# An antibody Fv against a DUF6894 family protein

The target was a DUF6894 family protein from Mesorhizobium sp. ES1-1.

Target sequence: MARYYFDYFDSEDVPIPDTDGADLPSFHAAKNEAVKALSGLAGDIRLNGRHRVLQFTIRDDGGRELCLVSLQLEVQPL

Starting Fv, numbered sequentially along each chain: VH: QVQLQESGPGLVKPSQTLSLTCTVSAYLNLIVYLWNWIRQHPGKGLEWIGYIRGSESTNYNPSLKSRVTISRDTSKNQFSLKLSSVTAADTAVYYCARFGLRYPMDSWGQGTTLTVSS VL: DIQMTQSPSSLSASVGDRVTITCRASQNIGSYLAWYQQKPGKVPKPLIYSASRLQSGVPSRFSGSGSGTDFTLTISSLQPEDVATYFCHQAYSTPWTFGAGTKLELK

A model of the two together, with the target as the first chain:
């Protein structure tokens, strides 16, 4: 078990830090949680323009940023 | 859209344990959402009681921490509040609410009134 | 704990008036402040998040401003349906705290 923090970024909004974190059995579990959360949020995306990024930065208990998990939507005219 | 609904006894005697349940229309396992209990005393403002995450990590208001347990039942998409040793001061409308990533407290239940009376 | 001091506690205004409600945090909370509207017998309804961003479906006569410790909710032209209690909520750190509310009434 280790504590991981899931800082949220939305390209159309202010960032939301995770101040409390969550205890998870591994870093692999933390990555899976971030992917699951982004997948759940994708259904509510409304595009205001051509580009939207939803993202989690996963931090450990020492404040170290371990990875960045992103979901991007882009509409390109042809 | 997430829908939340509180259920519980309505009336509890002093010194007993209050037990409330919130049923949620969405998947509770998303760790990034916080599932909260909030209460509103008669004619007063709101007081945050605590939350539980999909990981079952909890966080409680220090003023209530010694009496509060929040738990979840993933098989029923429910989370619950137990508040022990109640007094008349615990009489309030109790809400469950989701703390969303984009919006704080973005979904609220309809509230359930609890009266503590002998 | 972050204390949220809201003023005034009550307010009477006429239809068409500009209404201003303030909220002060006991420490810097950046822009992590939300405003809620609660009509009698109803659940709180989100109005403003991130200090200044309108919730979907909220009329444009509502606006929020401020950052740090001092925040303002403004109704540019009061309508009869705006009679409610309004309160702020800091979303910066636990324990989350709310202002005591402002009861808005028509003259």
């Amino acid at each position: 078990m280790a504590r991981y923090y899931f800082d949220y970024f939305d390209s159309e909004d202010v960032p939301i830090p995770d101040t409390d974190g969550a205890d998870l059995p591994s870093f692999h579990a933390a990555k899976n949680e971030a992917v699951k959360a982004l997948s759940g949020l994708a259904g509510d995306i409304r595009l205001n323009g051509r580009h939207r990024v939803l993202q989690f930065t996963i931090r450990d208990d020492g404040g170290r940023e371990l990875c960045l998990v992103s979901l991007q939507l882009e509409v390109q005219p042809l | 859209q997430v829908q939340l609904q509180e259920s519980g006894p309505g009336l509890v005697k002093p010194s007993q344990t209050l037990s409330l349940t919130c049923t949620v229309s969405a998947y509770l396992n998303l760790i990034v959402y916080l599932w909260n209990w909030i209460r509103q005393h008669p004619g007063k403002g709101l007081e945050w009681i605590g939350y539980i995450r999909g990981s079952e990590s909890t966080n409680y208001n220090p003023s209530l921490k010694s009496r509060v347990t929040i738990s979840r039942d993933t098989s029923k998409n429910q989370f619950s509040l137990k508040l022990s040793s109640v007094t008349a001061a615990d009489t309030a409308v109790y809400y469950c609410a989701r703390f969303g990533l984009r919006y704080p407290m973005d979904s609220w239940g309809q509230g359930t009134t609890l009266t503590v009376s002998s | 704990d972050i204390q949220m001091t809201q003023s005034p506690s009550s307010l009477s205004a006429s239809v068409g008036d500009r209404v201003t409600i303030t909220c002060r945090a006991s420490q810097n909370i950046g822009s992590y402040l939300a405003w809620y509207q609660q009509k009698p017998g109803k659940v709180p309804k989100p109005l403003i998040y991130s200090a200044s961003r309108l919730q979907s479906g909220v009329p444009s006569r509502f606006s929020g401003s401020g950052s740090g410790t001092d925040f303002t909710l403004t109704i540019s032209s009061l309508q009869p349906e705006d009679v409610a209690t309004y309160f702020c909520h800091q979303a910066y750190s636990t324990p989350w705290t709310f202002g005591a509310g402002t009861k808005l009434e028509l003259k």

All structures and binding outcomes here were computed predictions, with no experiment behind them.

## The heavy loops and their surroundings

The variant heavy R102L was predicted to bind more loosely than the parent sequence, here the starting Fv. Heavy R102 had sat near the like charge of target R52. Leucine removed that repulsion, yet the complex could no longer be modelled reliably, so the contacts did not explain the loss.

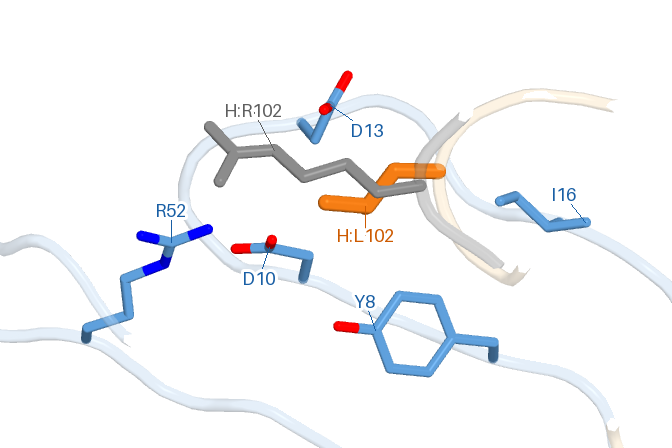
Heavy R102L near target D13, I16 and R52, with the old side chain gray, the new one orange and target residues blue. The close-ups each come from a single predicted structure, whose polar contacts are dashed; the discussion ignores those that don't recur across predictions.

With heavy V32W present, modelled binding appeared diminished. The valine, in CDR-H1, had rested against target A37 and F56, whereas the tryptophan variant found no dependable placement. Its broad indole may have fitted this hydrophobic patch poorly.

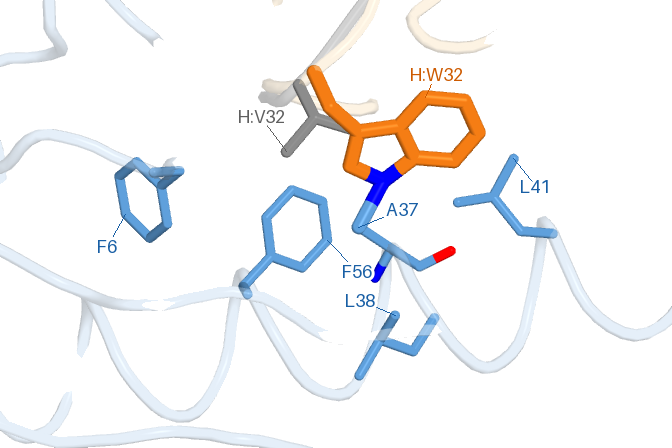
Heavy V32W with target F6, A37, L41 and F56.

The predicted outcome for heavy I31L + light Y49A + light T94I, against the parent sequence, was a loss. Heavy I31 had lain against target A22, L24 and E33, while light Y49 and light T94 only grazed target D13 and D20, respectively. No trustworthy pose emerged, and no single swap could be blamed.

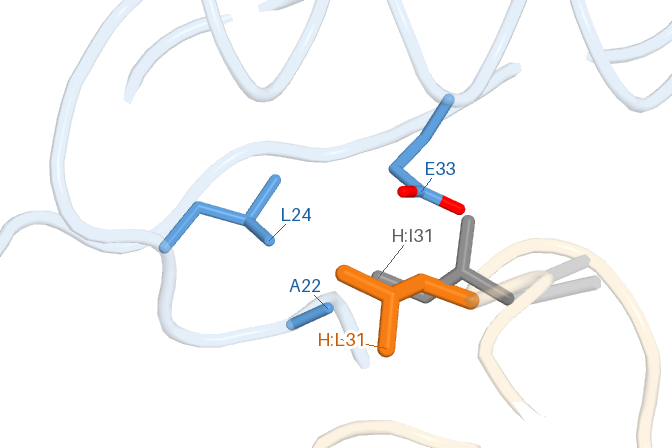
Heavy I31L with target A22, L24 and E33.

Introducing heavy L30N + heavy L34R was predicted to raise binding greatly. At heavy position 30, contact moved from target K36 to A37. Heavy L34 had lacked a steady partner, but arginine formed salt bridges with target D18 and D20, plausibly supplying the countercharge this acidic loop favored. Heavy R53 also gained a bridge to target D20, although light Y32 lost its hydrogen bond to the target P15 backbone. The swaps shared the credit, and both entered the parent sequence.

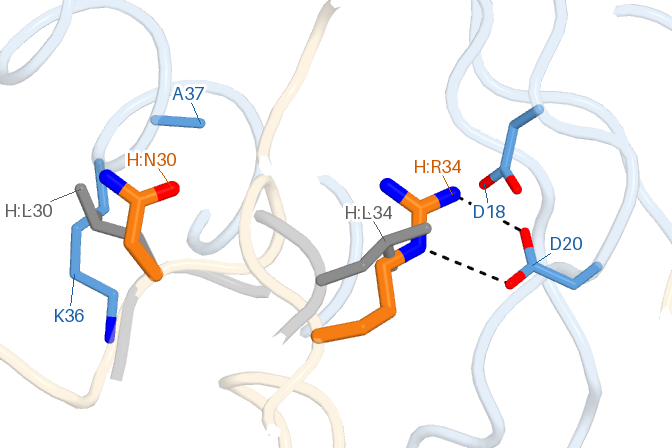
Heavy L30N + heavy L34R with target D18, D20, K36 and A37.

## Along the target's strand and helix

In the model, heavy S57A seemed strongly unfavorable to binding. This CDR-H2 serine had touched target A22 and hydrogen-bonded to the backbone of target D23. Alanine lay against target D20 instead, in a shifted pose that lost the heavy R102 salt bridge to target D13 and the light Y92 backbone bond to target T19. The small hydroxyl may have helped hold the whole Fv in register.

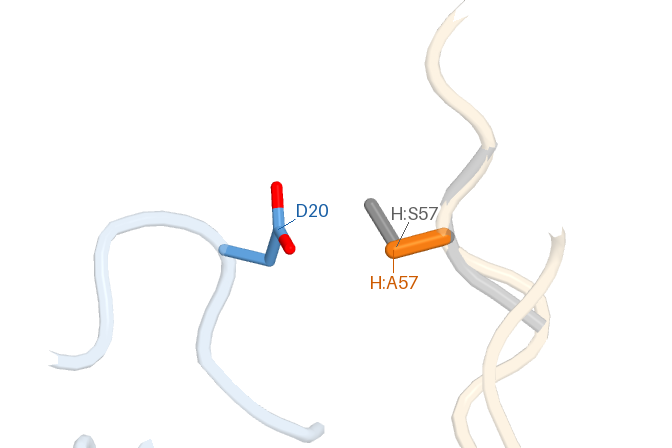
Heavy S57A near target D20, with the old binder laid onto the new pose.

The variant heavy Y27W was predicted to bind about as well as the parent sequence. Tyrosine had only brushed target K36, and tryptophan made no lasting contact, suggesting that this end of CDR-H1 contributed little. The swap was not kept.

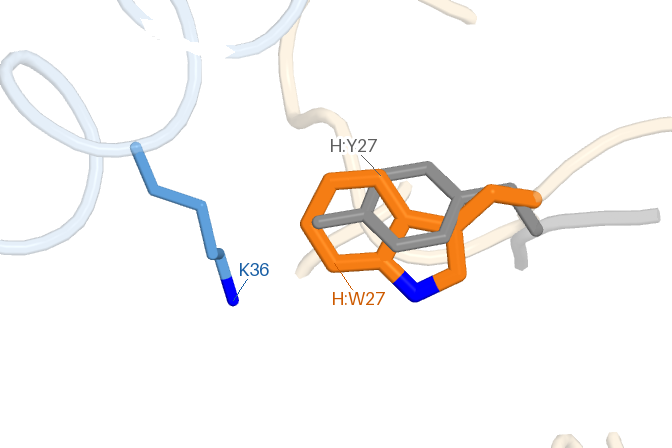
Heavy Y27W with target K36.

In the presence of heavy L101R, predicted binding appeared enhanced. This CDR-H3 leucine had contacted target Y8, I16 and L41. Arginine retained target Y8 and L41 and added a salt bridge to target D44, so its aliphatic stem probably stood in for leucine while its tip reached the acid. Heavy Y33 also settled against target L41, while light R53 lost its bridge to target D13. The swap joined the parent sequence.

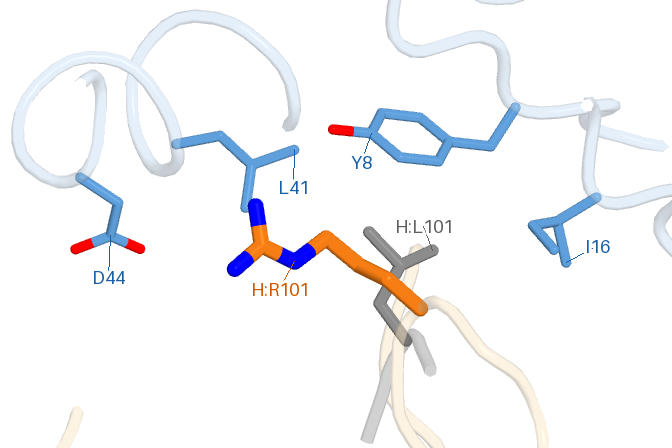
Heavy L101R with target Y8, I16, L41 and D44.

For heavy N30I + light A91V, the computed comparison with the parent sequence was a wash. Heavy N30 had touched target A37 and hydrogen-bonded to its backbone; isoleucine traded that bond for wider packing across target A37, G40 and L41, perhaps an even exchange. Light position 91 kept its bond to target T19, made through the main chain. Neither swap was carried forward.

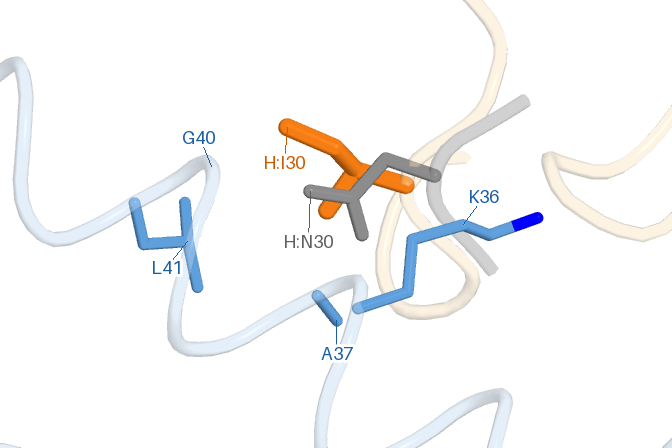
Heavy N30I with target K36, A37, G40 and L41.

## Around the acidic loop

Introducing heavy R34Y was predicted to lower binding sharply. The arginine had bridged to target D18 and D20, and with tyrosine the Fv could not be placed with confidence. A neutral ring presumably could not replace a positive charge facing these carboxylates, much as the original leucine had found no partner there.

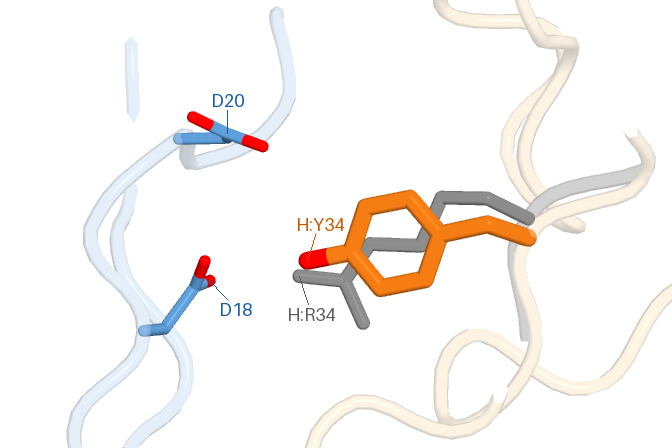
Heavy R34Y with target D18 and D20.

Placed in the parent sequence, heavy I31G + heavy S55G + light A91Y seemed highly unfavorable to modelled binding. Heavy I31 had nestled against target F6, A22 and E33, whereas glycine merely skimmed target A37, L41 and F56. Heavy position 55 made only faint contacts before and after, and light position 91 lost its backbone bond to target T19. The pose shifted, breaking hydrogen bonds from heavy N29 and N30 to the target helix. Lost packing, looser loops or the added ring could each have contributed.

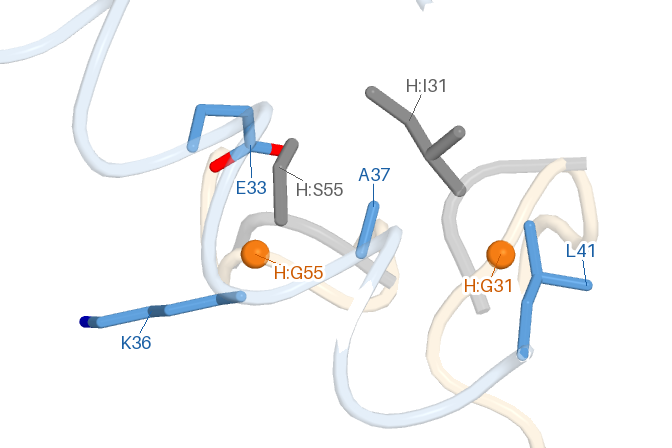
Heavy I31G + heavy S55G near target E33, K36, A37 and L41, with the old binder laid onto the new pose.

The variant heavy R53F was expected to bind far more loosely than the parent sequence. From CDR-H2, the arginine had formed salt bridges with target D18 and D20 and a hydrogen bond to the target G21 backbone. A phenyl ring could supply none of these, and the prediction gave no reliable complex.

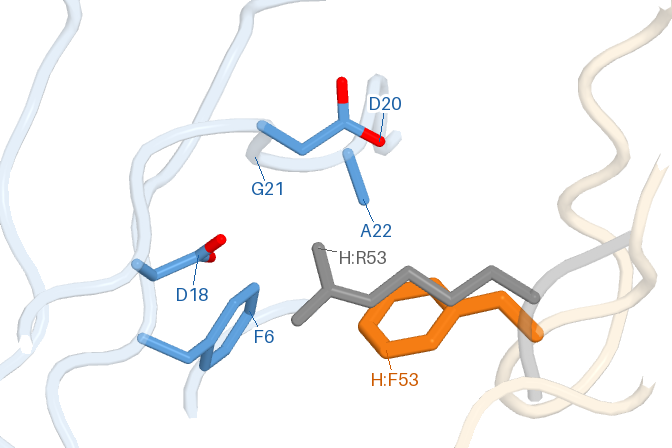
Heavy R53F with target F6, D18, D20, G21 and A22.

With heavy R53W present, computed binding appeared greatly diminished. Tryptophan did find a seat against target F6, D18, G21 and A22, but the arginine's polar bonds were gone, and heavy R34 lost its bridge to target D20. Together, the aromatic variants suggested that covering this surface was no substitute for matching its charge.

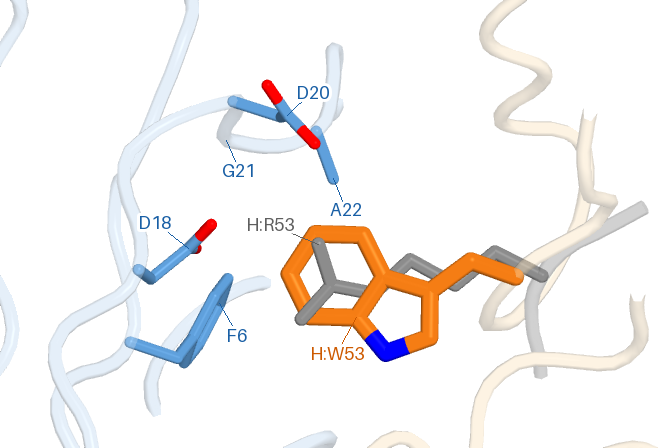
Heavy R53W with target F6, D18, D20, G21 and A22.

## The light-chain flank and the hydrophobic patch

The predicted outcome for light Y32M was essentially a tie with the parent sequence. Methionine lay against target P17 and T19 just as the CDR-L1 tyrosine had, implying that this packing did not require a ring. Light Y49 and light R53 gained contacts with target D13 without evident benefit, and tyrosine stayed.

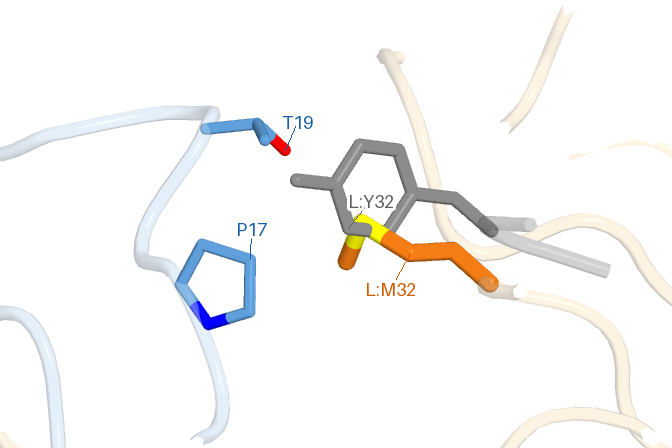
Light Y32M with target P17 and T19.

Introducing heavy I31F + light Y49A lowered predicted binding. Phenylalanine kept the isoleucine's partners, target F6, A22 and E33, while alanine removed a hydrogen bond from the light framework to target D13. Elsewhere, heavy N29 lost its backbone bond to target K36, and target D20 exchanged salt bridges for hydrogen bonds. Both variants containing light Y49A had fared worse, but both also altered heavy I31, leaving the cause unresolved.

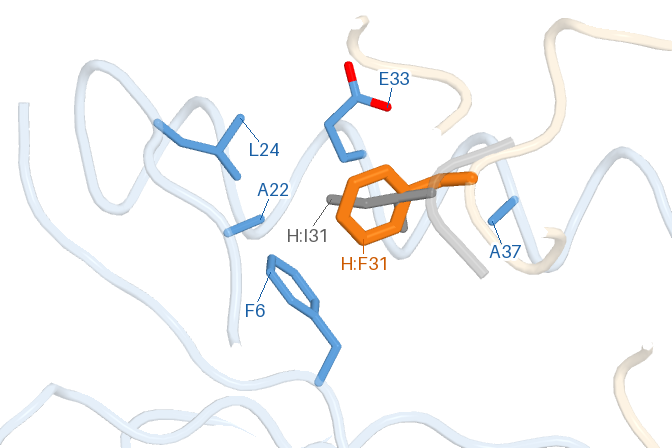
Heavy I31F with target F6, A22, L24, E33 and A37.

In the model, heavy V32Y + heavy S55N + light S50F seemed favorable to binding. Where heavy V32 had touched target F56, tyrosine spread across target Y8, I16, L41 and F56, perhaps fitting where the larger tryptophan had not. Heavy N55 replaced glancing contacts with a hydrogen bond to the target D23 backbone and packing against target L24. Light F50 rested on target V14, whereas serine had scarcely reached target I16. Heavy R34 and R53 gave up their bridges to target D20, which gained a hydrogen bond from heavy N59. The swaps were carried forward together, their individual shares unknown.

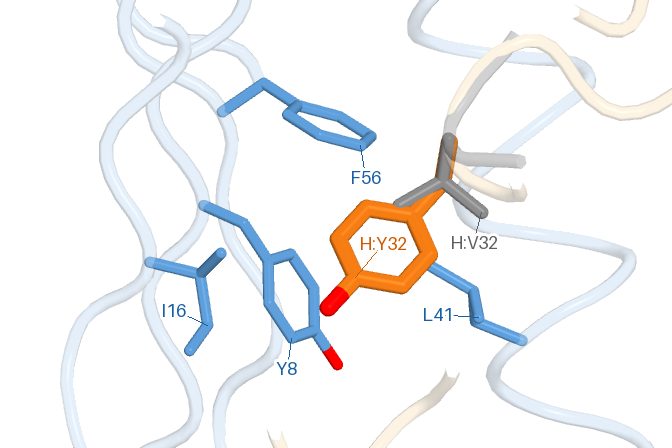
Heavy V32Y with target Y8, I16, L41 and F56.

## The assembled interface

The best design overall carried heavy L30N + V32Y + L34R + S55N + L101R and light S50F. Its interface was modelled with confidence, and its predicted binding was far better than that of the starting Fv.

Final Fv: VH: QVQLQESGPGLVKPSQTLSLTCTVSAYLNNIYYRWNWIRQHPGKGLEWIGYIRGNESTNYNPSLKSRVTISRDTSKNQFSLKLSSVTAADTAVYYCARFGRRYPMDSWGQGTTLTVSS VL: DIQMTQSPSSLSASVGDRVTITCRASQNIGSYLAWYQQKPGKVPKPLIYFASRLQSGVPSRFSGSGSGTDFTLTISSLQPEDVATYFCHQAYSTPWTFGAGTKLELK

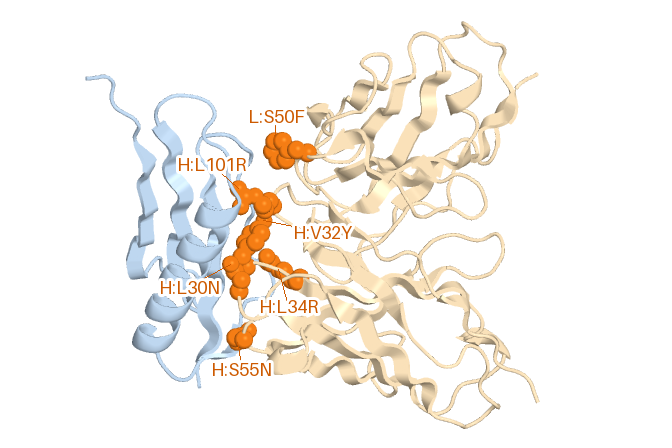
The whole final complex, with the target pale blue, the binder pale orange and side chains that differ from the start as orange spheres.

Above all, the predictions favored arginines at heavy 34 and 53, facing the target's acidic loop. Their bridges to target D18 persisted in the final design, while target D20 was served by hydrogen bonds from heavy Y51, heavy N59 and light T94. Serine at heavy 57 appeared to secure the target strand at D23. Arginine was also preferred to leucine at heavy 101 and 102. Heavy R102 ended up paired with target D13, while heavy R101 finally contacted target I45 and the L41 backbone rather than D44, despite lying near target R52.

Beside these polar anchors, the models favored fitted packing: isoleucine at heavy 31 and, as a group, tyrosine at heavy 32, asparagine at heavy 55 and phenylalanine at light 50. Heavy 27 and light 32 tolerated the swaps tried. The predictions argued against aromatic replacements for heavy R34 or R53, tryptophan at heavy 32, loss of the heavy S57 hydroxyl, and combinations that disturbed heavy I31 or light Y49.